# Design review: a minibinder against Protein S100

The target was Protein S100, from Bifurcata.

Target sequence: MSQMENAIDIIINVFHQYSIQKPHPDKLSKGETKNLIQKELAEFLKNQVNPLVVEEMFKQLDQDQDKELSFQEFMQLVVQVTVATHNNLHAQ

Starting binder sequence: SPPSPEEQAESAVRTFAGLMAERQGPEAGRRFRRRARRLARRALRRGQSVLLAILIAFLLLVFAID

Structure prediction before any mutation:
């Protein structure tokens, strides 16, 4: 298995580690999404995310609906974070 | 040359607005785009990173109807 194939598998496995709801095992709840971002993207946000700011943002975003995030929607976050990291970190 | 932070945030906002439009129709997508752009631009004006601006827009998608 190539490095690319391993990376894809890891992203999929991380999503499912946080997606535990039945009957929708392929969707993330609001709480599961928050946990995923805080735990799995912590290094990207390390000096730029005050935990109180994150909690305040969840409050201000209003609890309008029980909204679940599909895998496809989650992948759009991954794309945007990856592209931004590439453009701004010069990580090469 | 690489896009500016503002261009990157706008690109992400457009992408997320498309997802909202698919879920709840073109008017919901337009409302989302306006709000997400405002929040992302505010973060950038306050000196926050592009990554935080993108996350703010994404969290709006996850938790917002509007």
């Amino acid at each position: 298995m190539s490095q690319m194939e391993n990376a894809i598998d890891i992203i999929i496995n991380v999503f499912h580690q946080y997606s535990i709801q039945k009957p929708h095992p392929d969707k993330l709840s609001k709480g599961e999404t928050k946990n995923l971002i805080q735990k799995e993207l912590a290094e990207f946000l390390k000096n730029q995310v005050n935990p109180l700011v994150v909690e305040e943002m969840f409050k201000q975003l209003d609890q309008d609906q029980d909204k679940e995030l599909s895998f496809q929607e989650f992948m759009q976050l991954v794309v945007q974070v990856t592209v931004a990291t590439h453009n701004n970190l010069h990580a090469q | 040359s690489p896009p500016s932070p503002e261009e990157q945030a706008e690109s992400a906002v457009r992408t997320f607005a498309g997802l909202m439009a698919e879920r709840q129709g073109p008017e919901a997508g337009r409302r989302f785009r306006r709000r997400a752009r405002r929040l992302a631009r505010r973060a950038l004006r306050r000196g926050q990173s592009v990554l935080l601006a993108i996350l703010i827009a994404f969290l709006l998608l996850v938790f917002a109807i509007d």

All structures were models, and every effect on binding was predicted from them rather than measured.

## 1. V50L

Where V50L was made, in helix 3 of the binder, predicted affinity slipped. V50 had only grazed the target's A84 and N88, and the leucine mutant could not be placed reliably on the target, so the contacts did not explain the loss. The starting design remained the template, meaning the best design so far, on which each mutant was built and against which it was judged.

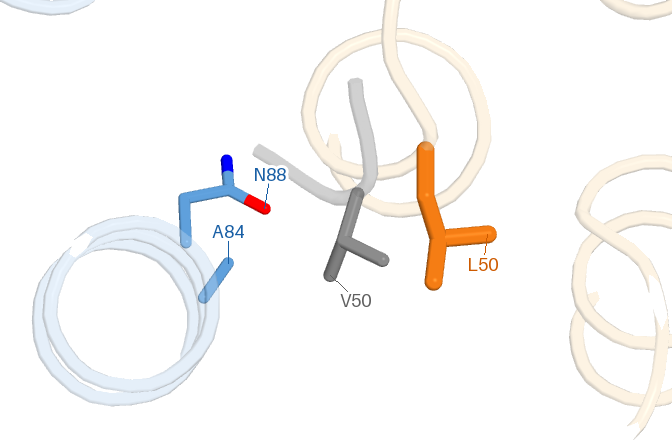
V50L beside the target's A84 and N88, with the old side chain in gray, the new one in orange and target residues in blue. Here and below, any dashes link polar atoms that lie close in one sampled model; only those that persist from model to model count as bonds in the text.

## 2. T15Y

The helix 1 change T15Y left the predicted stability of the complex about the same. T15 had rested against the target's Q76; the tyrosine kept that contact, added a hydrogen bond to it and reached Q80. Elsewhere, binder L55, V62 and F63 gained contacts with target M57, E73 and T33, respectively, while binder F16, L19 and I54 lost theirs with target Q76, E73 and Q80. The gains and losses may have cancelled, and T15 stayed.

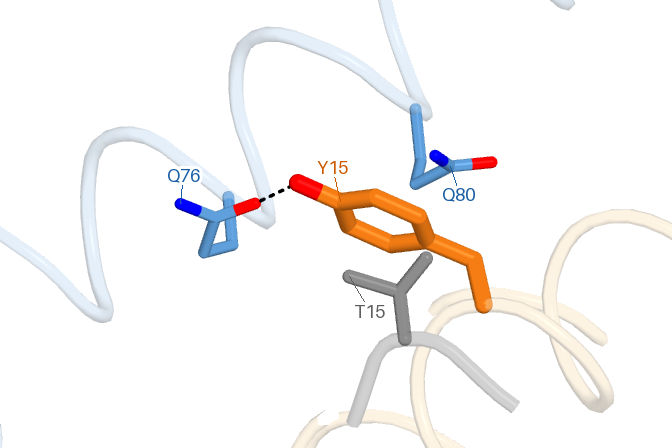
T15Y with the target's Q76 and Q80.

## 3. I65R

Mutant I65R, in the binder's C-terminal loop, was predicted to lower affinity. I65 had no consistent partner on the target, and the arginine mutant yielded no dependable bound structure, leaving the cause unclear. A position without a steady contact was evidently not always free to vary. The change was dropped.

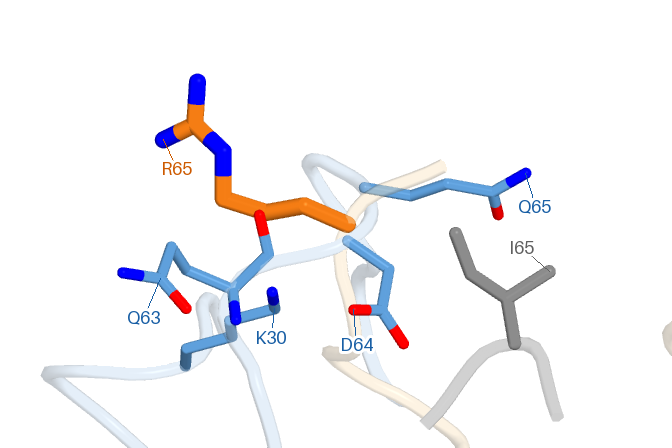
I65R laid onto the template's pose, near the target's K30, Q63, D64 and Q65.

## 4. I65K

With I65K in the same loop, the binder's expected affinity fell. Lysine, like arginine, replaced a branched hydrophobic side chain with a long, positively charged one, and again no convincing binding mode emerged. The pair suggested that positive charge was unwelcome here, although no contact showed why. The template kept I65.

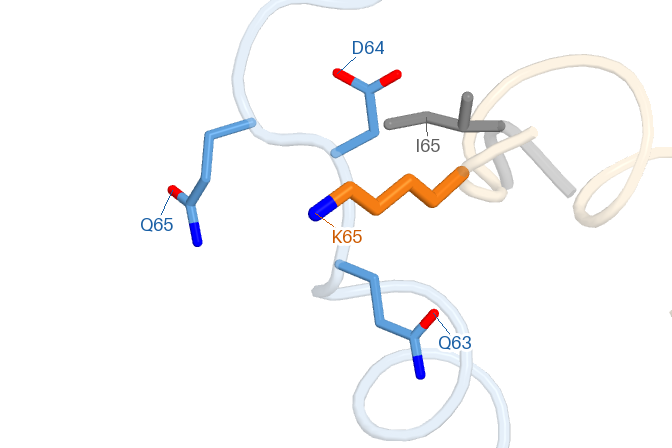
I65K near the target's Q63, D64 and Q65.

## 5. F16S

F16S, in helix 1, was predicted to destabilize the complex. The phenylalanine ring had lain against the target's Q76 and Q80, whereas the serine mutant's position on the target was uncertain. A small polar side chain probably could not cover the surface that the ring had occupied along those glutamines, and F16 was retained.

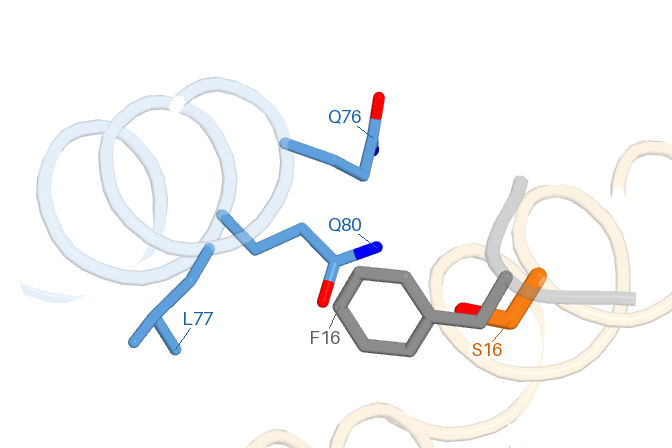
F16S with the target's Q76, L77 and Q80.

## 6. F63E

Mutant F63E, at the end of helix 3, was predicted to enhance affinity greatly. F63 had leaned on the target's K30 and L61; E63 instead made a hydrogen bond to K30 through its own backbone. A negative side chain may also have suited the neighborhood of that lysine better than an aromatic ring, although no salt bridge appeared. This mutant became the template.

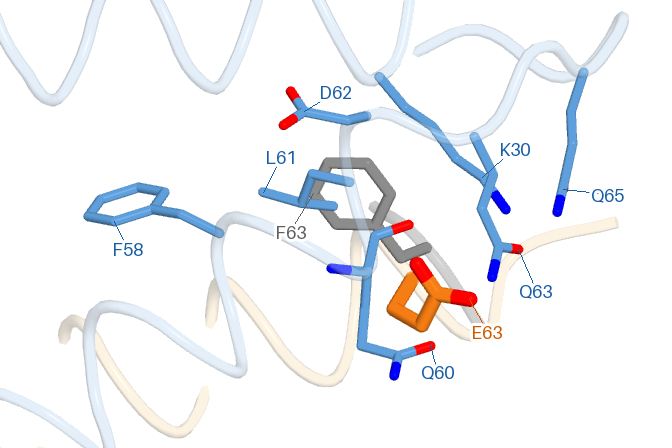
F63E among target residues including K30, F58, Q60 and L61.

## 7. I65R

When I65R was made on the F63E template, computed affinity dropped sharply. In this background, the binder's I65 sat against the target's L69. Arginine gave up that hydrophobic contact and lay against target K67, bringing two positive charges together, while binder F58 lost touch with target I37. Repulsion and poorer packing plausibly both contributed, in keeping with the earlier losses for arginine and lysine. I65 stayed.

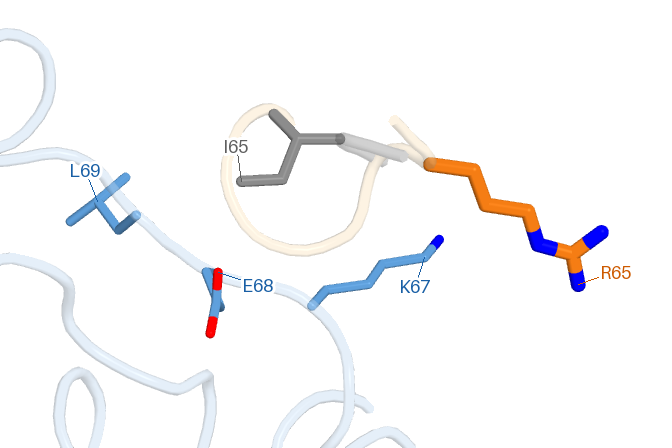
I65R with the target's K67, E68 and L69.

## 8. P2S

P2S, in the binder's N-terminal loop, left the modelled complex about as stable as before. The proline had merely brushed the target's A91, and the serine found no lasting partner. There was apparently little to gain or lose at this edge of the interface, and the change was not carried forward.

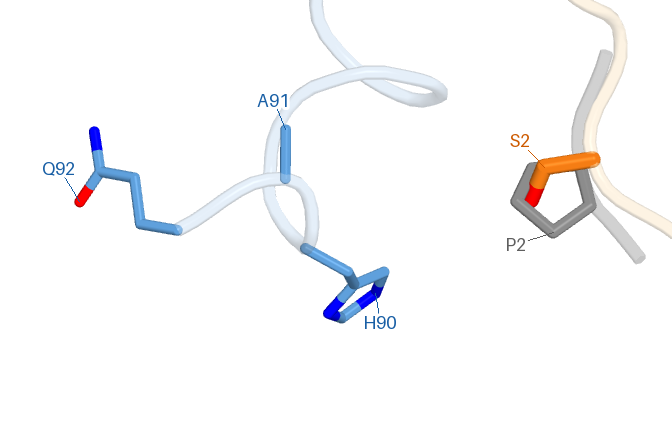
P2S near the target's H90, A91 and Q92.

## 9. T15V

Mutant T15V was predicted to preserve affinity. Valine has nearly the shape of threonine, with a methyl group in place of the hydroxyl, and it made the same contact from helix 1 to the target's Q76. Together with T15Y, this suggested a tolerant position where a hydroxyl was dispensable. The template kept its threonine.

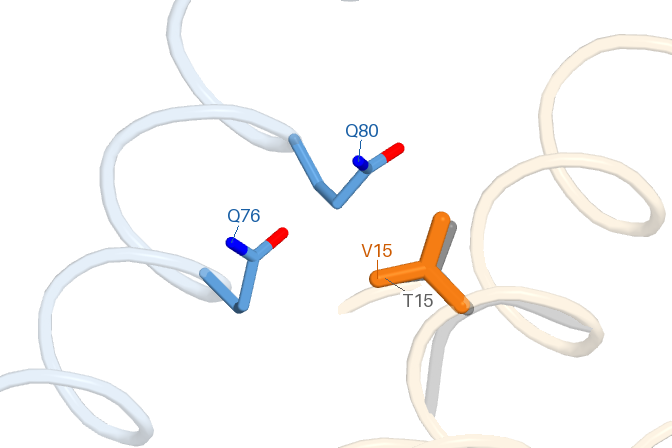
T15V with the target's Q76 and Q80.

## 10. L61F

Where L61F was made in helix 3, the binder's predicted affinity climbed. The leucine had made no regular contact, but the phenylalanine reached the target's L69 and E73, probably because the larger ring spanned a gap. Elsewhere, the backbone of binder A12 gained a hydrogen bond to target Q80, and binder L51 parted from target A84. The change was kept, making F63E+L61F the template.

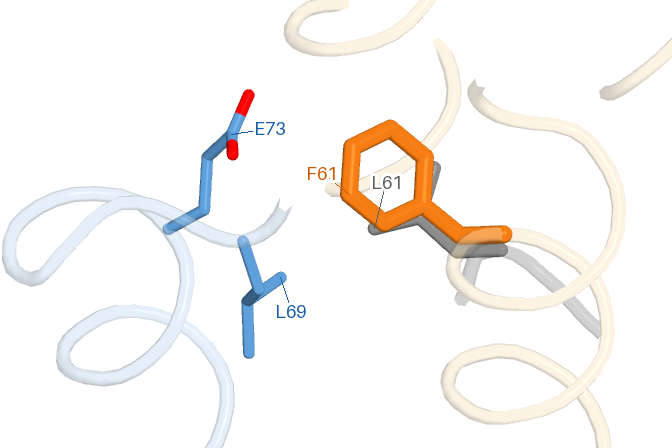
L61F with the target's L69 and E73.

## 11. V62W

The predicted outcome of V62W, in helix 3, was a much less stable complex. V62 had fitted among the target's K30, T33 and L61, and tryptophan kept only the first two. Binder L59 picked up target L61, but binder L55 and I56 lost target I37 and M57, and the backbone hydrogen bond from binder E63 to target K30 disappeared. The bulky indole probably pushed the helix out of its seat. V62 was retained.

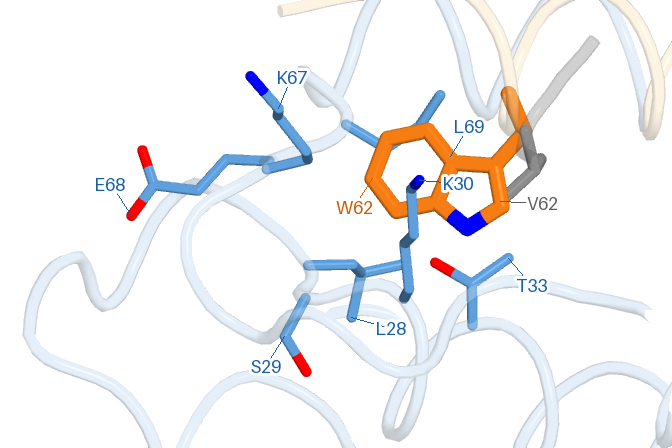
V62W among target residues including K30, T33, K67 and L69.

## 12. G47W

Mutant G47W, in the loop before helix 3, was computed to lower affinity severely. Glycine had scarcely reached the target's V49, whereas tryptophan settled on V53. Binder L59 and E63 also gained contact with target L61, but binder L55 lost target I37. These contacts did not readily explain so large a loss; the loop may have needed a backbone conformation accessible mainly to glycine. The change was discarded.

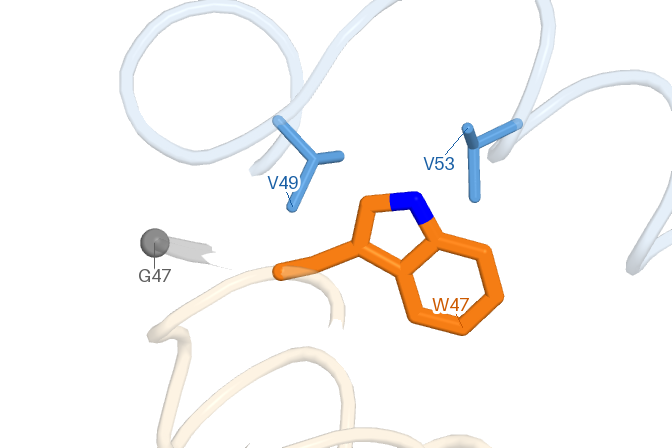
G47W with the target's V49 and V53.

## 13. F16Y

With F16Y in helix 1, modelled affinity was essentially preserved. In this template, F16 touched the target's Q76 and L77. Tyrosine stayed against Q76 and formed a hydrogen bond to the backbone of L77, while binder A12 lost its backbone hydrogen bond to target Q80. Set beside F16S, the result implied that the ring mattered more than an added hydroxyl. F16 stayed.

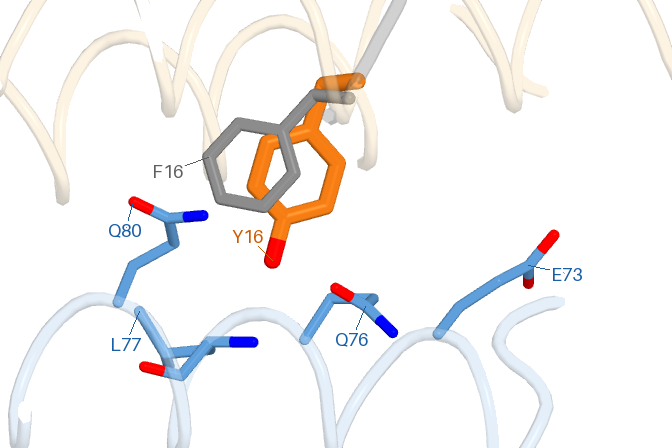
F16Y with the target's E73, Q76, L77 and Q80.

## 14. L59P

L59P, within helix 3, was predicted to destabilize the complex severely. L59 had nestled against the target's M57 and F58, and no trustworthy placement was found for the mutant. Proline lacks the amide hydrogen needed for helical hydrogen bonding, so it probably distorted the helix as well as removing leucine's hydrophobic contacts. The template was unchanged.

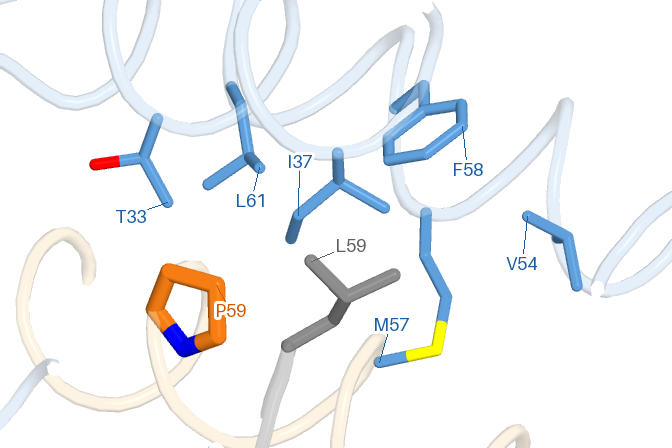
L59P laid onto the template's pose, among target residues including M57, F58 and L61.

## 15. F58L

Mutant F58L, also in helix 3, had far lower predicted affinity. The binder's F58 had bridged the target's I37, L69 and L77. Leucine still reached I37 and L77 but not L69, and a distant new contact between binder P2 and target N87 did not compensate. Hydrophobic character alone seemed insufficient without the reach of the ring, and the change was rejected.

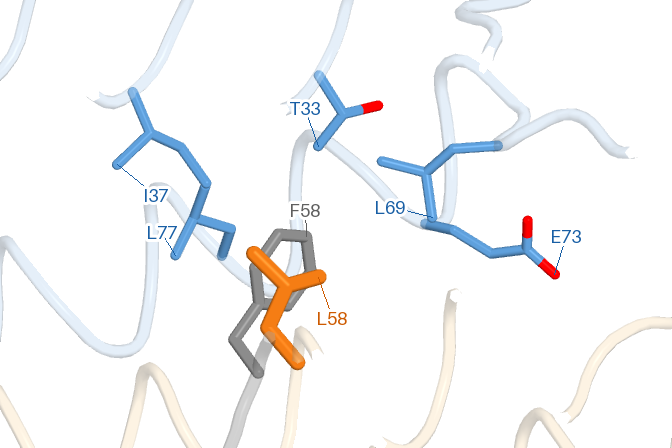
F58L with the target's T33, I37, L69, E73 and L77.

## 16. F58R

Where F58R was made, the binder's expected affinity fell steeply. The mutant had no well-defined position on the target, so its contacts were unknown. In the template's arrangement, arginine would have carried a charge into the hydrophobic pocket of target I37, L69 and L77, where shedding water would probably have been costly. The template kept its phenylalanine.

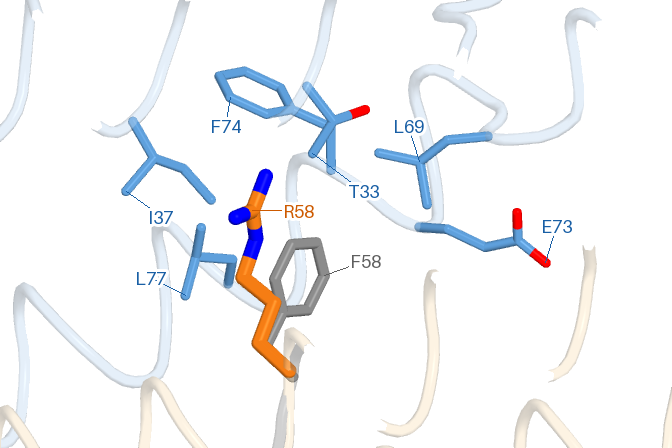
F58R laid onto the template's pose, among target residues including I37, L69, F74 and L77.

## 17. F58V

F58V strongly destabilized the modelled complex. Of the ring's partners on the target, valine kept L77 and lost I37 and L69. Binder L51, L52 and L59 gained contacts with target L45, M57 and L61, but binder V62 lost target L61, and binder A12 lost its backbone hydrogen bond to target Q80. As with leucine, the smaller side chain probably left the pocket underfilled. The change was not kept.

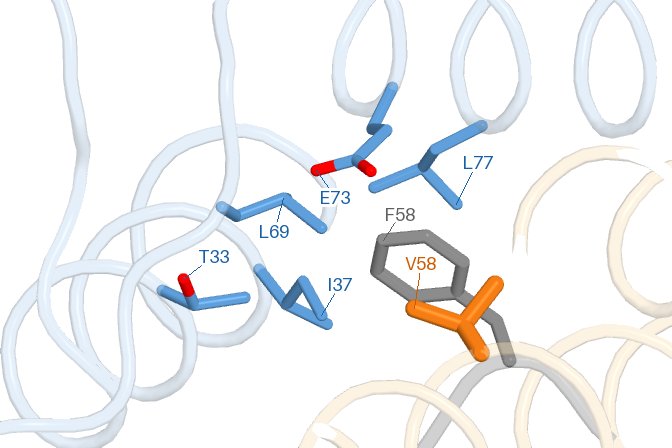
F58V with the target's T33, I37, L69, E73 and L77.

## 18. Q48E

Mutant Q48E, in the binder's loop before helix 3, was predicted to enhance affinity. The glutamine had only skimmed the target's V49 and N50. Glutamate lay against the target's own Q48 and V49 and formed hydrogen bonds to the backbone of V49 and N50. A carboxylate is a good acceptor for exposed backbone amides, which may have secured the two loops together. The change was kept.

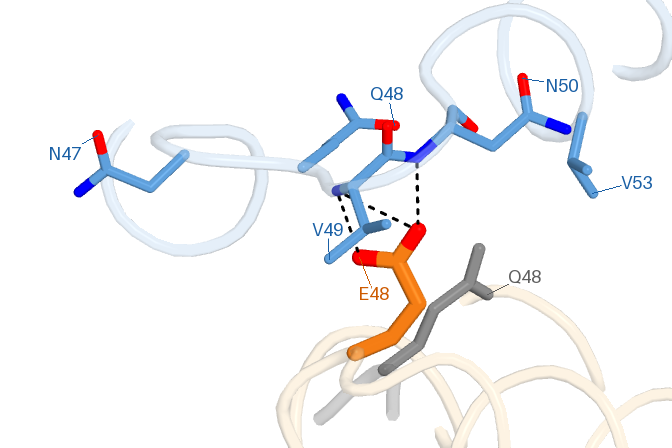
Binder change Q48E with the target's N47, Q48, V49, N50 and V53.

## The best design

The best design was F63E+L61F+Q48E. It was predicted to bind far better than the starting design, and its interface was modelled with confidence.

Final binder sequence: SPPSPEEQAESAVRTFAGLMAERQGPEAGRRFRRRARRLARRALRRGESVLLAILIAFLLFVEAID

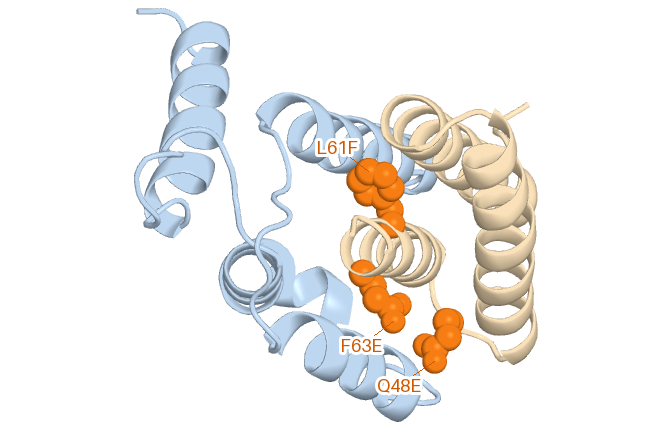
The whole final complex, with the target in pale blue, the binder in pale orange and the side chains that differ from the start as orange spheres.

## What the predictions favored

The predictions favored an intact, closely fitting hydrophobic face on helix 3. Binder position 58 did best with phenylalanine, spanning target I37, L69 and L77. Around it, the preferred residues were leucine at 59 against target M57 and F58, phenylalanine at 61 against target L69 and E73, and compact valine at 62 against target K30, T33 and L61. Binder L51, L52, I54 and I56 extended this face but were not varied.

On helix 1, the models favored an aromatic ring at position 16, beside target Q76 and L77, while position 15 accepted threonine, valine or tyrosine. The salt bridge from binder R23 to target E73 went untested. Near either end of helix 3, glutamate was preferred: at binder position 48, facing the backbone of target V49 and N50, and at 63, beside target K30.

The binder changes to avoid, by these predictions, were a smaller or positively charged residue at 58, proline at 59, tryptophan at 47 or 62, serine at 16, leucine at 50, and positive charge at 65, near the target's K67.